The target is a eukaryotic mitogen-activated protein kinase, one of a family of enzymes that relay signals by phosphorylating other proteins. Its binding site is a largely hydrophobic helical surface bordered by loops.

Target sequence: MQPATAVETVHGQLFHVGPRYTNLTHIGEGAYGMVVSANDNMIGDRVAIKKISPFEYQTYCQRTLREIKILTRFRHENIIDIRDIITASSVDAMRDVYIVQCLMETDMFKLLKTQNLSNEHVCYFLYQILRGLKYIHSANVLHRDLKPSNLLLNTTCDLKICDFGLARVADPSTITRAS

Starting minibinder sequence: NREFTPEERFEKVFIAVEGFRDFAEELFAHPDVDSEEVRDQMFDDFKREMREEYGLNDELIDIITSAYNRLRH

In silico complex, binder last:
Amino acid sequence: MQPATAVETVHGQLFHVGPRYTNLTHIGEGAYGMVVSANDNMIGDRVAIKKISPFEYQTYCQRTLREIKILTRFRHENIIDIRDIITASSVDAMRDVYIVQCLMETDMFKLLKTQNLSNEHVCYFLYQILRGLKYIHSANVLHRDLKPSNLLLNTTCDLKICDFGLARVADPSTITRAS
Amino acid sequence: NREFTPEERFEKVFIAVEGFRDFAEELFAHPDVDSEEVRDQMFDDFKREMREEYGLNDELIDIITSAYNRLRH
């Protein structure tokens, strides 16, 4: 038996993500909306949830759809995943979208700004970047906006490339030609 | 070829991360990427650029080299 759908409020924003996702904590604001951490009651771990309101920002809707299309094709240790997508059940269907991803504590920009990394950590992070980019290229995708802030990190030093909203699928006739 | 202060090392590591990312995107987009000779030449050119244009020292060049070699097997 499932309980009724639950909603939580975080900083004045409603999150219609229950009962699977509960105990929401604000962790940031993205370009597309608020980001929270939450308990995933099916797996017993915490996740990140991005709330996106496409009707308020149509340009962000197109970028969000592109990112979802690209990331749902990918399965790699060094690429951010999409674990779940939650849509409003209302008649207005595209009112709010919630993207569930693994929870990452920081990014390369923040880490480099605040830490003096050991040689071993720098080497390991560079290696993971190369692995992720090799995979992305093998799928004919060009990220085109790979900044240190788009390299997410967790406490076990796992690196994941994120933010494919500006990425392009390579066109054999124009984009992938060297000349 | 001398040790950096902590602030200098932060700057050079940041440059190395951005440079390595750019190098990797160029490498995997190259039409002859399957050639070991082409890959190694591109990496040698990248190392020279990092050293000569951006002032990376031997320590950071060795780190970059270790990361590149780890992917090669």
């Amino acid at each position: 038996m499932q309980p009724a759908t639950a909603v939580e409020t975080v900083h004045g924003q409603l999150f219609h993500v229950g009962p699977r996702y509960t105990n929401l904590t604000h962790i940031g604001e993205g370009a597309y909306g608020m980001v929270v951490s939450a308990n995933d009651n099916m797996i017993g771990d915490r996740v990140a949830i991005k709330k996106i309101s496409p009707f308020e920002y149509q340009t962000y809707c197109q970028r969000t759809l592109r990112e979802i299309k690209i990331l749902t094709r990918f399965r790699h240790e060094n690429i951010i995943d999409i674990r779940d997508i939650i849509t409003a059940s209302s008649v207005d269907a595209m009112r709010d979208v919630y993207i569930v991803q693994c929870l990452m504590e920081t990014d390369m920009f923040k880490l480099l700004k605040t830490q003096n990394l050991s040689n071993e950590h720098v080497c390991y992070f560079l290696y993971q970047i190369l692995r992720g980019l090799k995979y992305i290229h093998s799928a004919n995708v060009l990220h085109r906006d790979l900044k240190p802030s788009n390299l997410l990190l967790n406490t076990t030093c796992d690196l994941k490339i994120c933010d494919f909203g500006l990425a392009r699928v390579a066109d054999p006739s124009t984009i992938t030609r060297a000349s | 070829n001398r040790e950096f202060t902590p602030e200098e090392r932060f700057e050079k590591v940041f440059i190395a991360v951005e440079g390595f990312r750019d190098f990797a995107e160029e490498l995997f987009a190259h039409p002859d990427v399957d050639s070991e000779e082409v890959r190694d030449q591109m990496f040698d050119d990248f190392k020279r650029e990092m050293r000569e244009e951006y002032g990376l020292n031997d320590e950071l060049i060795d780190i970059i080299t270790s990361a590149y070699n780890r992917l090669r097997h």

The binder has 73 residues, so every residue numbered above 100 belongs to the target. At the centre of the site lie L126, Y127, L130 and L133, flanked by the stretch from M108 to C123 and by a loop carrying L146, K147 and P148. The binder meets this surface with its first and third helices. All structures and effects on binding described here come from computation, and none has been measured. Each round is compared with the working design, the best sequence up to that point.

The first round swaps E to S at position 59 and R to M at position 70, and predicted binding is weaker. In the starting design, E59 hydrogen-bonds to N119 and R70 rests against Y127, both from the third helix. Serine may be too short to reach N119, but the variant cannot be placed reliably enough to check.

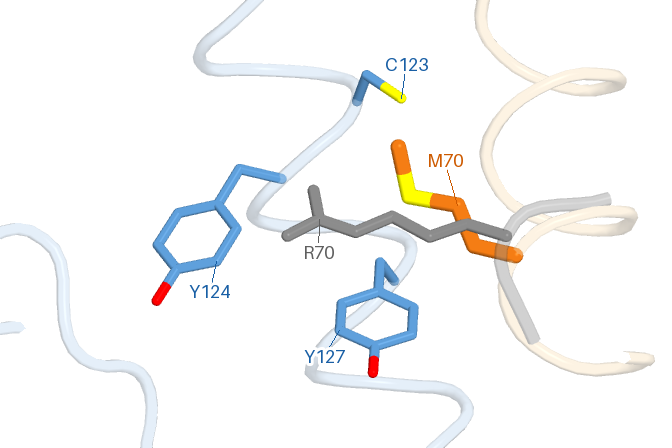
R to M at position 70 near target C123, Y124 and Y127, with the old side chain gray, the new one orange and target residues blue. These views use one predicted model apiece and draw its polar contacts as dashes; the text follows the consensus of the predictions, so the two can differ.

With F to T at position 10 and E to F at position 18, computed binding goes down. These first-helix residues originally meet different patches, F10 lying against L112 and K113, and E18 against P148. The new contacts are uncertain, though threonine plausibly covers less nonpolar surface than the ring it replaces.

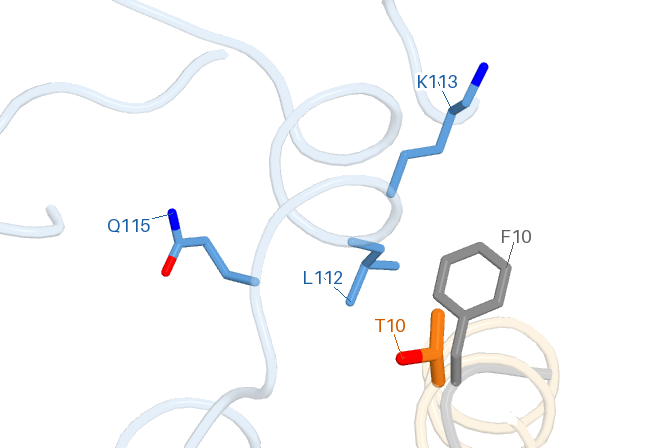
F to T at position 10, beside target L112, K113 and Q115.

Swapping A to Y at position 29 and R to I at position 70 makes the modelled interaction much weaker. A29 only grazes H137, while R70 leans on Y127. No dependable pose emerges, so crowding by tyrosine and a poor fit for branched isoleucine both remain conjectures.

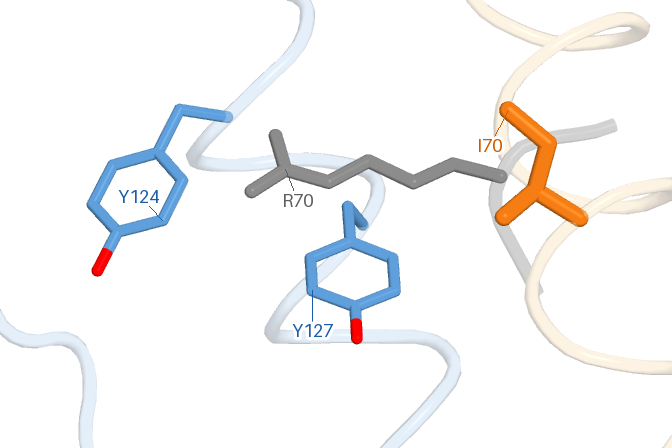
R to I at position 70, laid onto the earlier pose near target Y124 and Y127.

The next round makes a single swap, R to F at position 72, and predicted binding is much stronger. The arginine, at the end of the third helix, has no lasting contact with the target, whereas phenylalanine settles against L130. The ring probably helps by burying more of the hydrophobic centre. This variant becomes the working design.

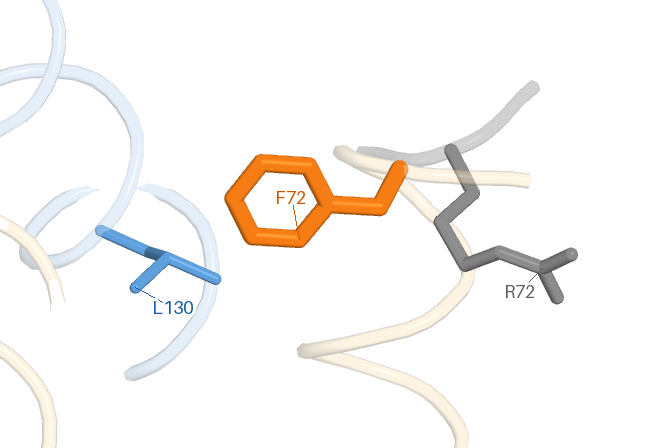
R to F at position 72, with target L130.

For L to P at position 71, computed binding goes down sharply. L71 spans Y127, L130, R131 and K134. Proline lacks both leucine's reach and the backbone amide hydrogen that a helix uses, so it may lose packing and disturb the neighbouring F72, although the variant's placement is unresolved. Leucine stays.

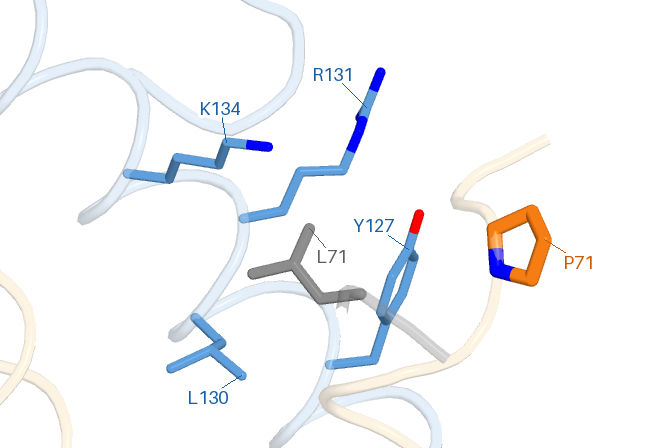
L to P at position 71, laid onto the earlier pose by target Y127, L130, R131 and K134.

Pairing A to M at position 24 with A to I at position 67 leaves the modelled interaction much weaker. A24 sits just within reach of L130 and L133, and A67 fits against L126 and Y127. Larger side chains could hold the helices off the target, but there is no reliable structure to confirm this.

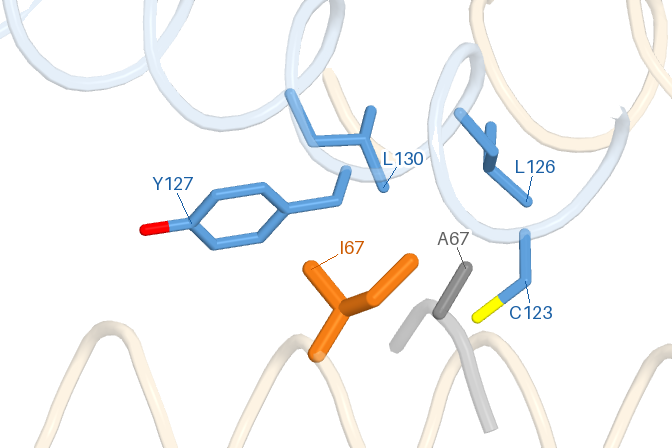
A to I at position 67, among target C123, L126, Y127 and L130.

Predicted binding is far weaker after R to W at position 21 and R to F at position 70. R21 hydrogen-bonds to the L146 backbone and lies along L146, K147 and P148. Tryptophan gives up that bond, keeps L146 and turns toward L133, H143, N150, L151 and I161, while F70 retains Y127 and adds C123. Nearby, the hydrogen bond to H137 passes from the F28 backbone to E25. The added contacts do not explain the decline, though the rearrangement suggests an awkward fit.

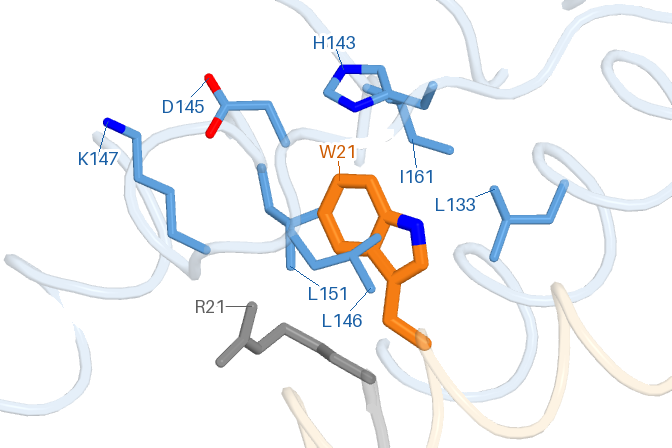
R to W at position 21, with target residues including L133, H143, L146 and L151.

When F to W at position 14 accompanies I to N at position 63, computed binding goes down steeply. Beforehand, F14 touches L112, and I63 covers N119, V122 and C123. The variant has no trustworthy pose, but polar asparagine may suit the valine and cysteine poorly, and tryptophan may be too large.

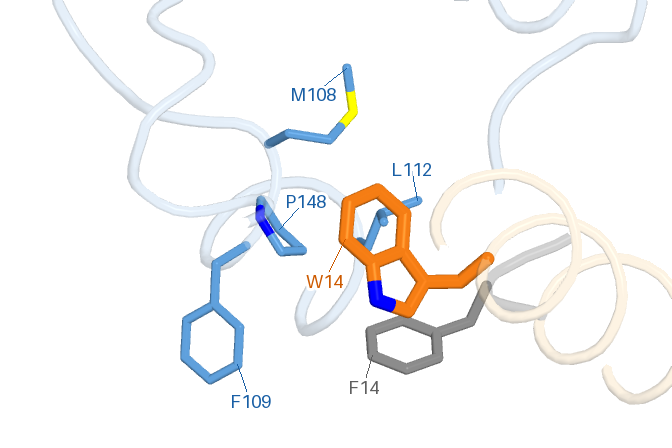
F to W at position 14, laid onto the earlier pose near target M108, F109, L112 and P148.

A round combining A to F at position 67 and L to Q at position 71 gives much weaker predicted binding. Both original residues contact Y127, with A67 also on L126 and L71 extending to L130, R131 and K134. Bulk in a tight space or polarity on a hydrophobic surface could be responsible, but the new geometry is uncertain.

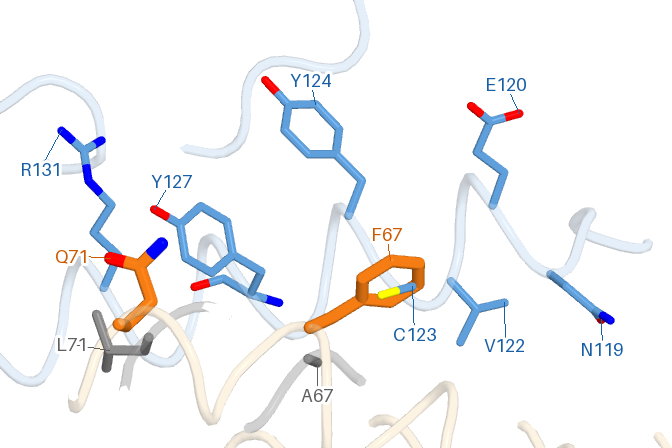
A to F at position 67 and L to Q at position 71, laid onto the earlier pose near target C123, Y127 and R131.

With E to Q at position 25 and L to V at position 71, the modelled interaction gets stronger. Q25 preserves the hydrogen bond to the L146 backbone and now also rests against that residue. V71 holds Y127, L130 and R131 but releases K134. Elsewhere F14 gains K113, and F28 loses its backbone bond to H137. A neutral amide may sit more comfortably against the loop, although neither swap is tested alone. Both enter the working design.

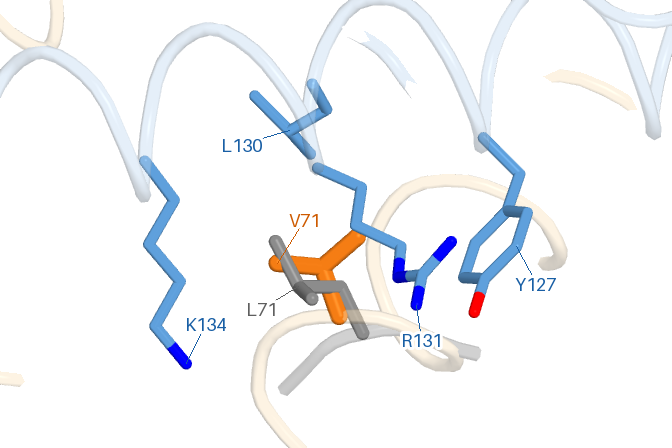
L to V at position 71, facing target Y127, L130, R131 and K134.

Next come I to L at position 63 and V to M at position 71, and computed binding goes down markedly. L63 keeps N119 and V122 but loses C123, while M71 reaches K134 in addition to valine's partners. The first helix gains some contacts and loses others, including V17 with M108 and R21 with P148. Since both swaps preserve hydrophobicity, side-chain shape is the likelier cause.

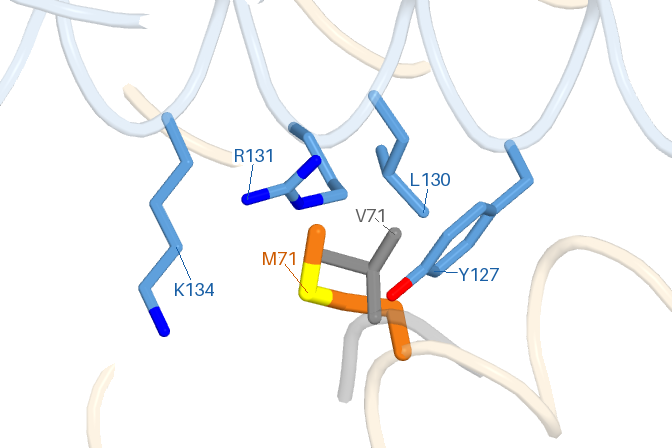
V to M at position 71, beside target Y127, L130, R131 and K134.

The modelled interaction gets much weaker with L to P at position 27 and R to M at position 70. L27 scarcely meets L130, but a proline here could distort the first helix next to F28, which covers L130, L133, K134 and H137. The contact of R70 with Y127 is also at stake, and without a credible pose the cause stays open.

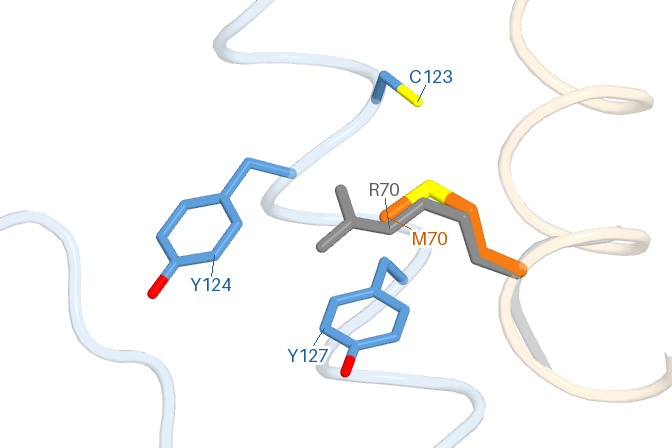
R to M at position 70, with target C123, Y124 and Y127.

After F to N at position 10 and A to V at position 24, predicted binding is weaker. N10 trades the ring's packing against K113, Q115 and N116 for a hydrogen bond to the L112 backbone. V24 engages L130 and L133, which alanine only brushes. The gains apparently fail to repay the lost aromatic surface, and the working design is unchanged.

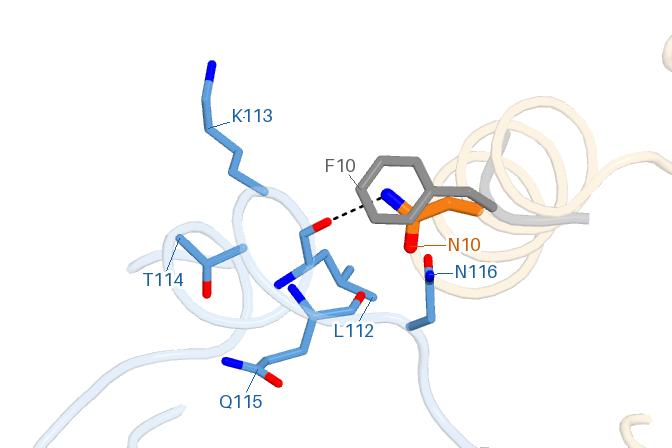
F to N at position 10, along target L112 to N116.

Swapping R to I at position 21 and V to S at position 33 sends computed binding up. Isoleucine forfeits the hydrogen bond to L146 but packs against I129, K147 and L151 as well as L146 and P148. S33, in a binder loop, largely withdraws from H137, and the F28 backbone regains its bond to that histidine. F14 also picks up F109, and E18 meets P148. A compact side chain filling a nonpolar pocket is a plausible explanation, though serine may contribute. Both swaps are carried forward.

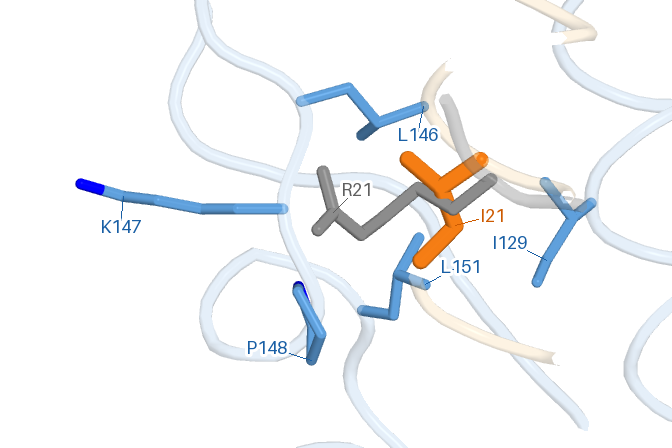
R to I at position 21, among target I129, L146, K147, P148 and L151.

For F to E at position 14 and Q to E at position 25, predicted binding is about the same. E14 keeps L112, loses F109 and forms a salt bridge with K113. E25 keeps its hold on L146 and adds packing and a backbone hydrogen bond with R144, while E18 leaves P148. Polar gains may balance the lost packing, and the working design retains F14 and Q25.

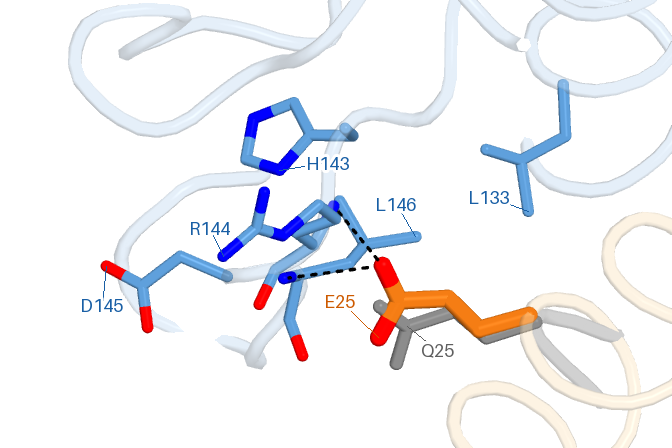
Q to E at position 25, near target L133 and H143 to L146.

The pair V to T at position 17 and I to W at position 21 makes the modelled interaction far weaker. V17 nestles against M108, L112 and L126, which the more polar threonine only skims. W21 exchanges K147 and P148 for L133, H143 and I161, and Q25 loses its bond to L146. Both rounds with tryptophan here fare badly, suggesting that it overfills the pocket, but each includes a second swap.

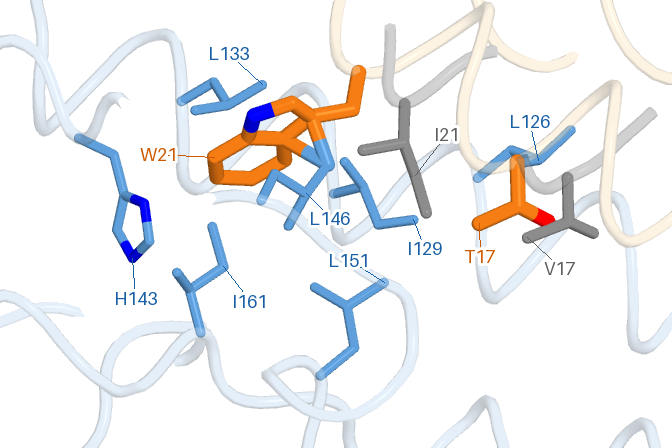
V to T at position 17 and I to W at position 21, with target residues including L126, I129, L146 and L151.

Computed binding is essentially unchanged by S to Q at position 66. Either side chain makes only glancing contact with C123, consistent with a position at the margin of the interface. Serine is retained.

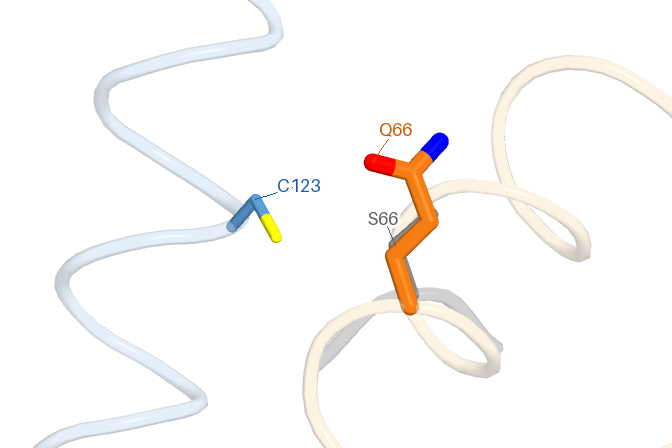
S to Q at position 66, beside target C123.

The best design overall carries I21, Q25, S33, V71 and F72. Its interface is modelled with confidence, and its predicted binding is much stronger than that of the start.

Final sequence: NREFTPEERFEKVFIAVEGFIDFAQELFAHPDSDSEEVRDQMFDDFKREMREEYGLNDELIDIITSAYNRVFH

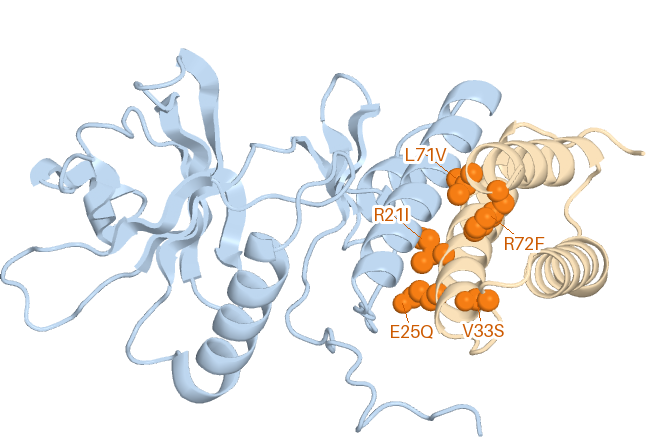
The final complex, with the target pale blue, the binder pale orange and side chains that differ from the start as orange spheres.

The predictions favour a binder that covers the target's hydrophobic centre with closely fitted nonpolar side chains. The clearest case is phenylalanine at position 72, the only gain traced to a single swap, which joins F20, F28 and V71 around L130. Paired swaps point less directly to isoleucine at 21 for the pocket by I129 and L151, phenylalanine at 10, valine at 17, isoleucine at 63 and a small residue at 67. Polar contacts belong at the edges, where R9 and E59 bond to N119 and glutamine or glutamate at 25 meets the L146 backbone. Position 14 appears to accept either a phenyl ring or a charge partner for K113.

The same predictions argue against proline in either binding helix, tryptophan at 21, added bulk at 67, and polar replacements at 10, 17 or 63. Every variant that replaces R70 also fares worse, though always alongside another swap. Throughout, computed binding seems to depend more on how well a side chain fits than on how many target residues it touches.